The target was a probable phosphoheptose isomerase, or possibly one domain of it.

Target sequence: MKNITKEFLKESITIKQKLLDEKYINKIVEAGEIILKAVKNGNKILTCGNGGSAADAQHFATELVIRYNKERPSIPAIALSSDASVVTAASNDYGYEFVFSRQIEGLGKAGDVLIGITTSGNSKNVHKAFETAKELGMKTICLNGKSGGTINNLNLDSNLIIPSNTTARIQEAHINIIHIWCELIDQIIYKVNETN

Starting nanobody, numbered sequentially along the chain: QVQLVESGGGLVQAGGSLRLSCAASRRLPNDISAAWFRQAPGKEREFVAKILIGLGFATYGDSVKGRFTISRDNAEYLVYLQMDSLKPEDTAVYYCAAGDLVKADYVAGDYDYWGQGTQVTVSS

Here is the predicted structure of the unmutated complex.
Amino acid sequence: MKNITKEFLKESITIKQKLLDEKYINKIVEAGEIILKAVKNGNKILTCGNGGSAADAQHFATELVIRYNKERPSIPAIALSSDASVVTAASNDYGYEFVFSRQIEGLGKAGDVLIGITTSGNSKNVHKAFETAKELGMKTICLNGKSGGTINNLNLDSNLIIPSNTTARIQEAHINIIHIWCELIDQIIYKVNETN
Amino acid sequence: QVQLVESGGGLVQAGGSLRLSCAASRRLPNDISAAWFRQAPGKEREFVAKILIGLGFATYGDSVKGRFTISRDNAEYLVYLQMDSLKPEDTAVYYCAAGDLVKADYVAGDYDYWGQGTQVTVSS
């Protein structure tokens, strides 16, 4: 049992070391700049995902609406998996693949950001959410994994493919990146005059 | 209100290098983008490079990628443009600019503050 524990921790360390490569750092920061511009402009952040990725989407929205670390004004954000009435009605009336895209039709505006979270890149409802977001002139960011799946074909503004085939390791990296983006918001937008 | 002053321009032979400096009258805030634009005679100002001060994230115009590097000092008073492998077509007046993260992008009208410019001449 101790050997299994060490091996899973070593896998997580290996993934984090891969993410220190300049190409991944640049992609994380590039997506971060998209988010920073939207936040400063007063645009909304919409987040979506399934299962553990729905929890990550909700986590990010919470960090934005309430706070991450530093006290600051609320940032408009909505996790599209959170309203049970919406999720059940969309699934019943249109099919589960439309559960996020239907909400985006009503809530999204040009300049808003969609953050779709998927470990495979093959979640149909996340794929359709990105299609709808693009039609509305939203910015599109995917926290992705494995080979990147069908989402690779969507020409998103940012597509962050975690270099792992293990869902749990991918999700660990996704929450790490979410917290990095939260820190960038605090430091770039709200800490600019703190040291004076 | 920030004032920007460029320096480091001059005459250089093709294949040579120059480093331009842009001095800000006060510390540049983290949410400011600084940029270099250039203007050849009879042409509009062309985007060269920009850097988001707080992140150090740099973006380049297609004509200068791989040859030019934008950077800033740790105190956030100076912005640099390292120009390598210079070509005669790089001959222009180079302007330092600064603007808010939201607006500051690839067009000169996106920037609120400008320096007076420094001449770079690349001889063949």

All structures and binding outcomes here were predicted, with no affinity measurements behind them.

In the first trial, the predicted effect of S33Y+F57L was to strengthen binding. In the binder's CDR1, S33 had made no lasting contact, whereas Y33 hydrogen-bonded to target E33 and lay against target K37. In CDR2, leucine covered the same target residues as phenylalanine had: V29, E30 and E33. Binder L101 also reached target K40, although binder D100 lost its salt bridge to that lysine. The tyrosine's longer reach was a plausible source of the gain, but neither mutation was tested alone. Both entered the working design.

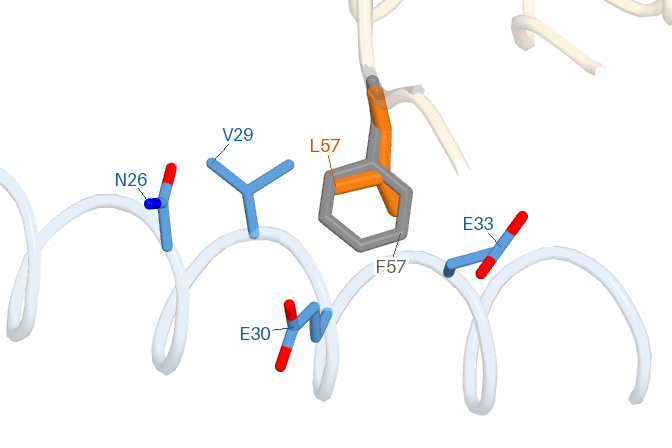
F57L beside target N26, V29, E30 and E33, with the old side chain in gray, the new one in orange and the target's residues in blue. Throughout, dashed lines are the polar contacts of just the one model drawn; the description keeps to bonds found in a majority of the models.

When Y33R+G54M was applied, predicted binding fell sharply. Binder Y33 had engaged target E33 and K37, and G54 in CDR2 had only grazed target I188. The variant could not be placed reliably on the target. Arginine may have been repelled by K37, or methionine may not have fitted where glycine sat.

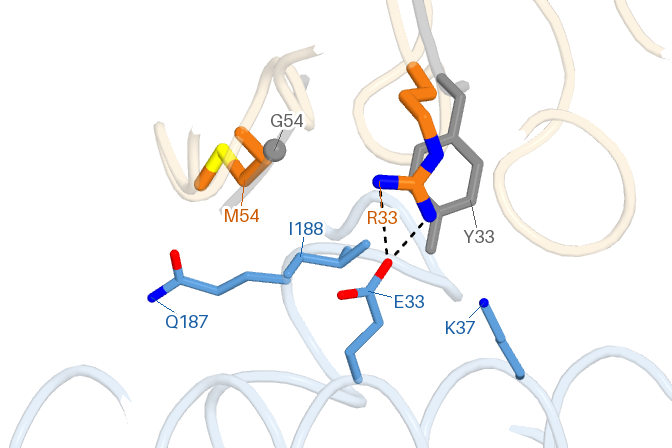
Y33R+G54M with target E33, K37, Q187 and I188.

Versus the working design, the N30I variant was predicted to be much the weaker binder. In CDR1, N30 had hydrogen-bonded to the backbone of target Q187 and rested on target I188. Isoleucine, unable to make that bond, touched I188 and K191. The binder shifted position, and its D31 lost contact with I188. A side chain branched so close to the backbone may have been awkward in this loop.

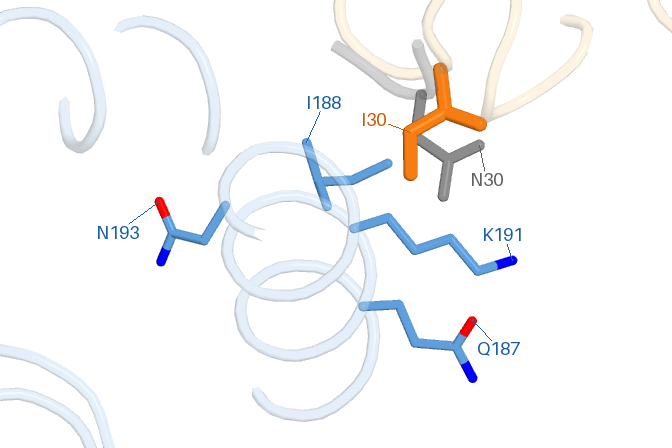
N30I with target Q187, I188, K191 and N193.

With L55I+L57K, expected affinity decreased. Binder L55 had nestled among target V29, E33, L36, L184 and I188, a largely hydrophobic helical patch, but isoleucine reached only V29 and I188. Binder K57 kept the leucine's contacts and added a salt bridge to target E33. Elsewhere, binder P29 met target V192 and binder L101 left target K40. The new charge pair apparently did not make up for the poorer packing.

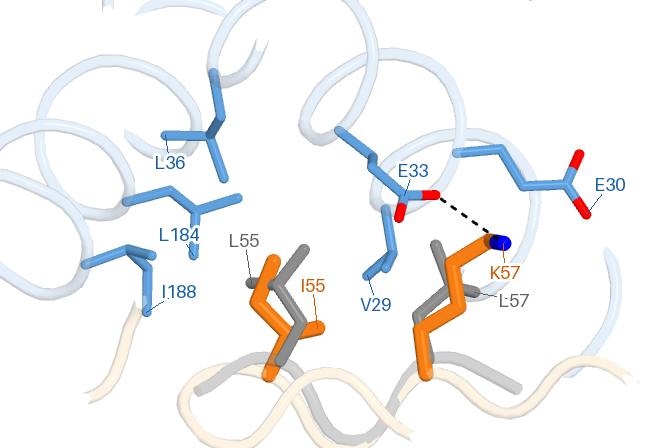
L55I+L57K with target V29, E30, E33, L36, L184 and I188.

The V102Q variant was modelled as a weaker binder than the working design. Like valine, glutamine at this CDR3 position lay against target K40 and N41, and it added a hydrogen bond to N41. Binder L55, however, lost contact with target E33. An exposed hydrogen bond often gains little because it replaces bonds to water, so a compact nonpolar group may have served better here.

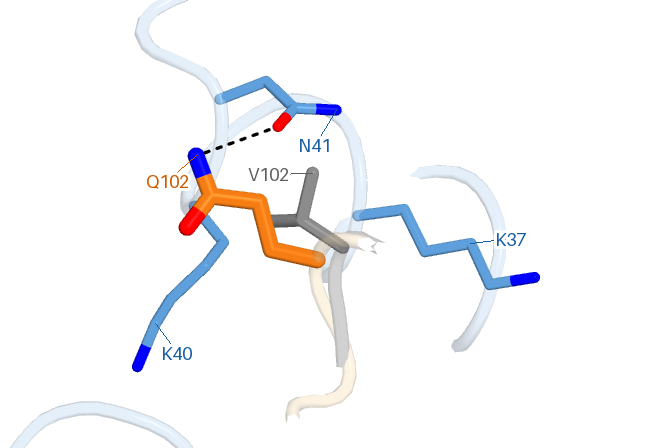
V102Q with target K37, K40 and N41.

L52M+L101I came out as probably tighter than the working design. In CDR2, L52 had only brushed target E33 and L36, whereas methionine settled against L36. In CDR3, I101 kept target K37 and K40 but gave up L36 in this model. Binder Y33 left K37, while binder D31 packed against K40, and binder D100 and D105 formed salt bridges with K40 and K37, respectively. The gain may have come from this wider rearrangement and could not be assigned to either mutation. Both were carried forward.

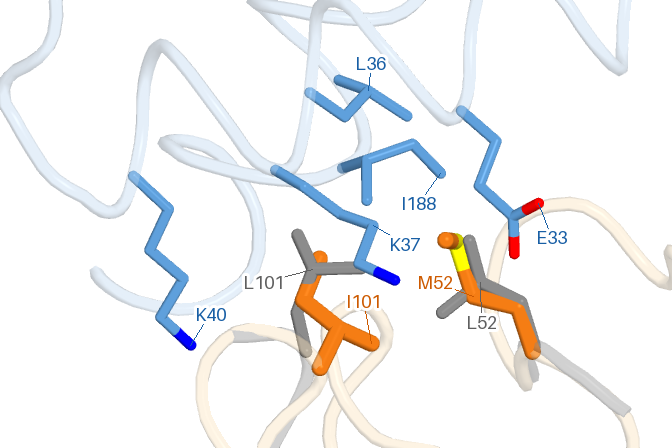
L52M+L101I with target E33, L36, K37, K40 and I188.

The computed effect of Y33S+L55I was to weaken binding greatly, and no dependable model of the complex emerged. Serine was presumably too short to replace the packing and hydrogen bond of binder Y33 at target E33. Isoleucine at binder position 55 had already covered the hydrophobic patch less fully than leucine, so two anchors may have been loosened at once.

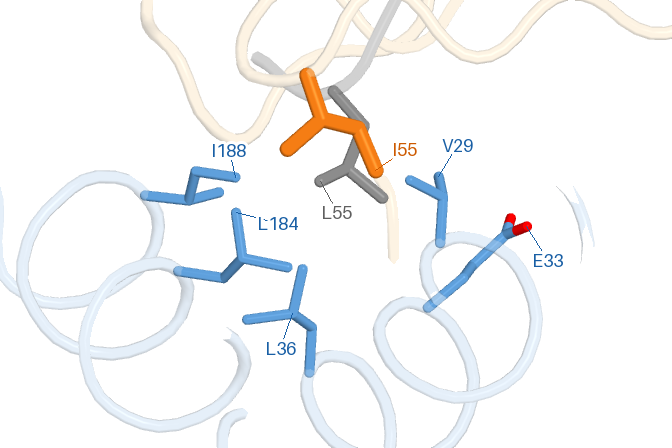
L55I with target V29, E33, L36, L184 and I188.

When L55M+L57Y was introduced, predicted binding went down. Binder M55 retained target V29, E33, L184 and I188 but missed L36. Binder Y57 lay on target V29, E30 and E33, as leucine had, so its ring brought no new partner. The lost L36 contact suggested a poorer fit for methionine, although the tyrosine could also have contributed.

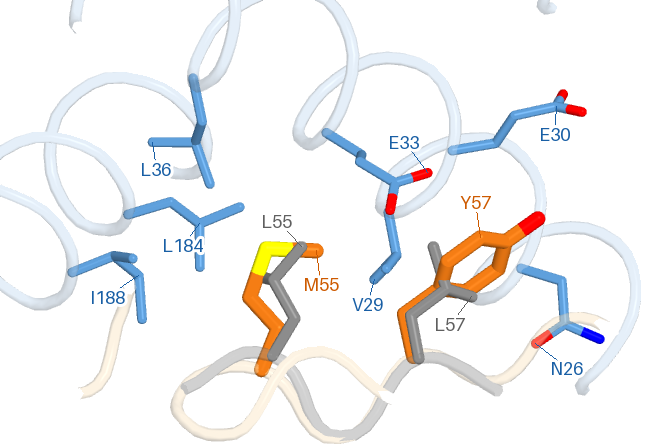
L55M+L57Y with target N26, V29, E30, E33, L36, L184 and I188.

Against the working design, the N30M variant was probably the stronger binder. Methionine kept the asparagine's contact with target I188 and gave up its hydrogen bond to the backbone of target Q187. That bond was therefore dispensable, and its loss was unlikely to be the whole explanation for N30I. A flexible nonpolar chain, unbranched near the backbone, may have suited I188 better than either alternative. M30 joined the working design.

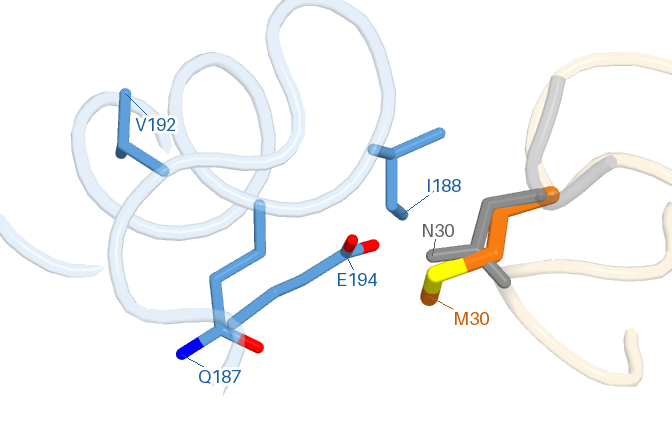
N30M with target Q187, I188, V192 and E194.

With L57N+V102N, affinity for the target was expected to decrease. Binder N57 hydrogen-bonded to target E33 and still touched V29, but lost the leucine's packing on E30 and E33. Binder N102 met target K40 and N41, just as valine had. Both mutations exchanged nonpolar surface for an amide, which is costlier to remove from water, and the new bond seemingly did not repay that cost.

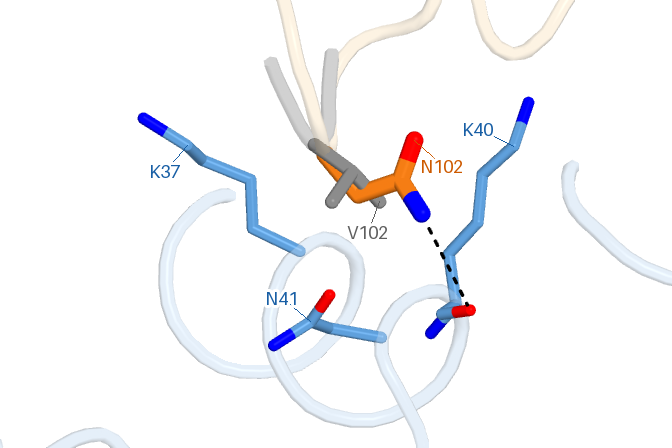
V102N with target K37, K40 and N41.

The D100W variant was predicted to be a far weaker binder than the working design. In CDR3, D100 had both packed against target K40 and formed a salt bridge with it. Tryptophan found no stable partner, and binder D31 also lost its packing on K40. Since the first trial had improved without this salt bridge, the indole's bulk may have mattered as well as the missing charge.

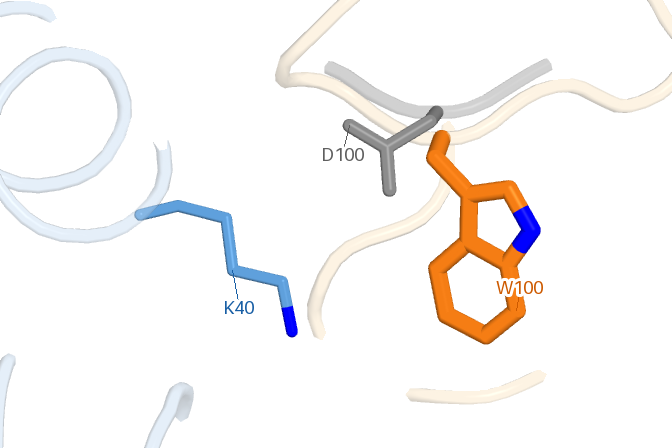
D100W with target K40.

L55D+L57Q emerged as probably much looser than the working design. The binder's two leucines had together covered target V29, E30, E33, L36, L184 and I188, and without them no reliable binding arrangement was found. Aspartate would have placed a negative charge against a hydrophobic patch and near target E33, a likely penalty, though the glutamine's share remained unknown.

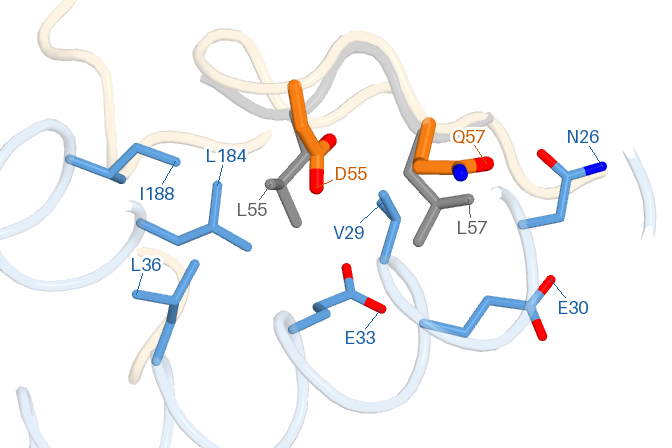
L55D+L57Q, laid onto the earlier design's pose, with target N26, V29, E30, E33, L36, L184 and I188.

The modelled effect of L55I+A58T was to weaken binding. Binder I55 touched target V29, E33 and I188 but again missed L36 and L184, while binder M52 gained contact with E33. Neither alanine nor threonine at binder position 58 engaged the target consistently. This pointed to the isoleucine, whose earlier branch gives it a different reach from leucine, although an indirect effect of T58 was not excluded.

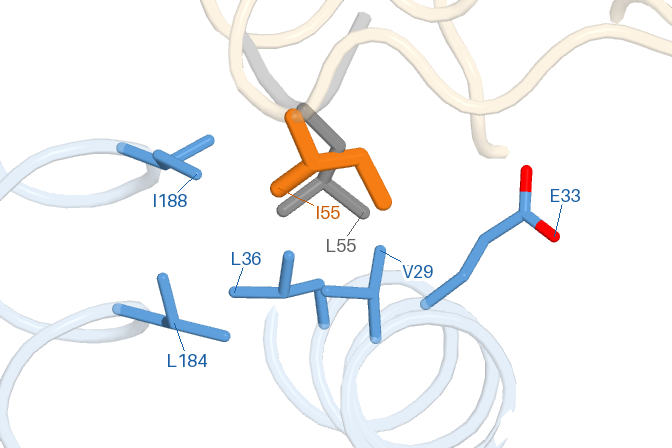
L55I with target V29, E33, L36, L184 and I188.

When I101V+V102P was applied, computed binding dropped steeply. In the working design, binder I101 rested on target L36 and K37, and binder V102 on target K40 and N41. The variant had no trustworthy placement. Valine shortened one side chain, while proline removed a backbone NH and may have bent CDR3 away from the target helix.

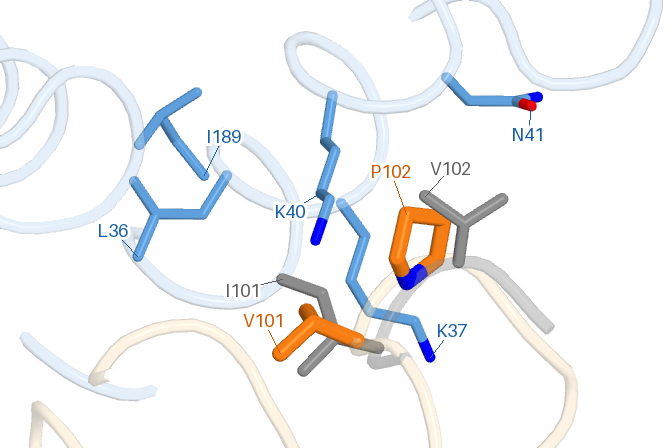
I101V+V102P, laid onto the earlier design's pose, with target L36, K37, K40, N41 and I189.

Relative to the working design, the G54I variant was predicted to be the weaker binder by a wide margin. Binder G54 had made only glancing contact with target I188, yet this mutation alone left the complex without a convincing model. Together with the earlier variant containing G54M, this suggested that there was little room for a large side chain, or that CDR2 needed a backbone conformation favored by glycine.

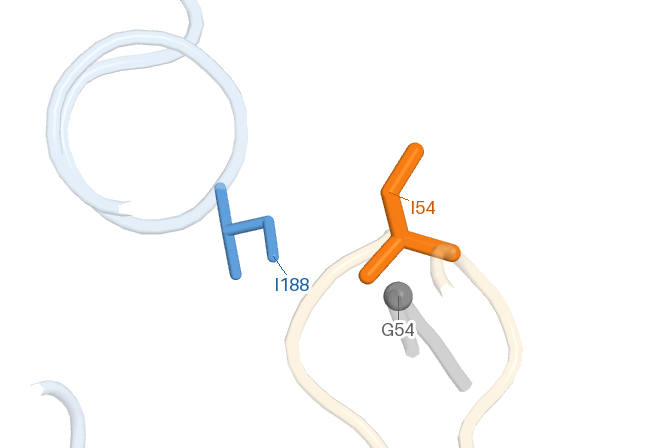
G54I with target I188.

With L57W+I101L, expected affinity decreased. Binder W57 kept the leucine's contacts, reached target N26 and hydrogen-bonded to target E33. Binder L101 added target K40 to L36 and K37. Meanwhile, binder Y33 lost its packing on E33, and K40 lost both its packing with binder D31 and its salt bridge with binder D100. The local gains appeared to come at the expense of established contacts.

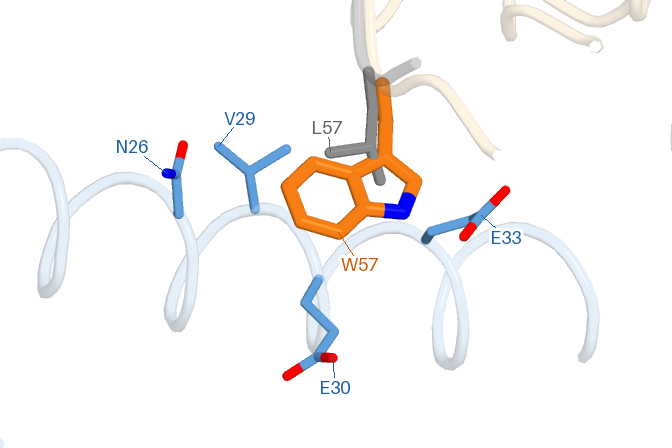
L57W with target N26, V29, E30 and E33.

The L57N+I101V variant was modelled as a weaker binder than the working design. Binder N57 again traded packing on target E30 and E33 for a hydrogen bond to E33, and binder V101 kept target K37 but fell short of L36. Both changes thinned the packing, which probably accounted for the decline. Because valine at position 101 still allowed a modelled complex here, proline became the likelier cause of the larger loss with I101V+V102P.

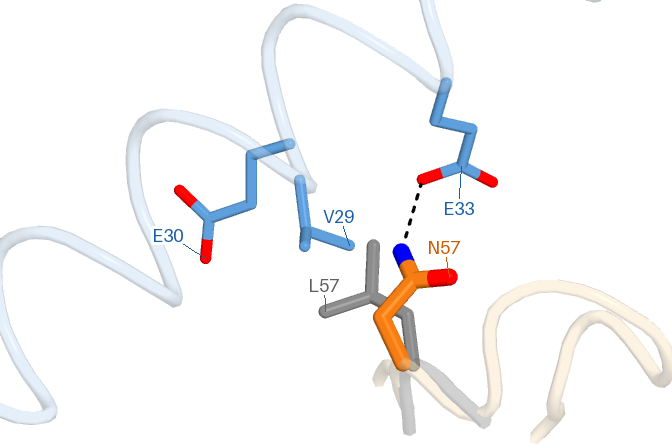
L57N with target V29, E30 and E33.

The best design overall came from the ninth trial and carried N30M+S33Y+L52M+F57L+L101I. It was predicted to bind far better than the starting nanobody, with moderate confidence in the modelled interface.

Final sequence: QVQLVESGGGLVQAGGSLRLSCAASRRLPMDIYAAWFRQAPGKEREFVAKIMIGLGLATYGDSVKGRFTISRDNAEYLVYLQMDSLKPEDTAVYYCAAGDIVKADYVAGDYDYWGQGTQVTVSS

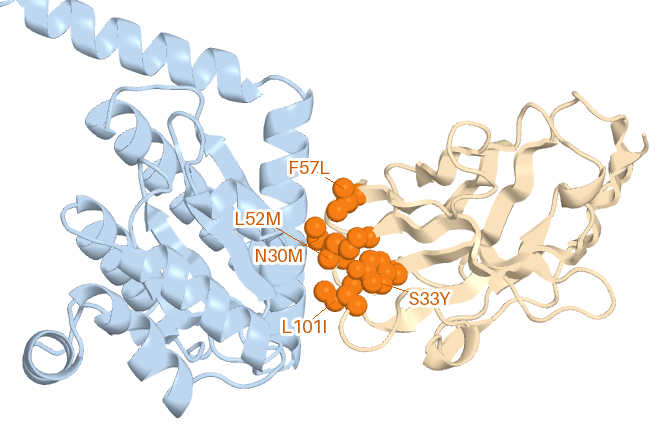
The whole final complex, with the target in pale blue, the binder in pale orange and side chains that differ from the start as orange spheres.

The predictions favored a binder that covered this helical surface with closely fitting nonpolar side chains and a few well-placed polar groups. At the center, binder L55 filled the patch formed by target V29, L36, L184 and I188, with L57 alongside on target V29, E30 and E33. Binder M30 lay on target I188, and I101 and V102 covered target L36, K37, K40 and N41. Among the polar groups, binder Y33 hydrogen-bonded to target E33, while the acidic D31 and D100 paired with target K40, D31 also reaching K191. M52 arrived together with I101 but had no steady contact in the final model.

The predictions argued against bulky side chains at binder positions 54 and 100, isoleucine at 30 and glutamine at 102, each tested alone. They also disfavored every variant that replaced Y33, L55 or L57, and the one with proline at 102, although these changes always came with a second mutation. Above all, they favored preserving the existing packing over adding a hydrogen bond or salt bridge at its expense.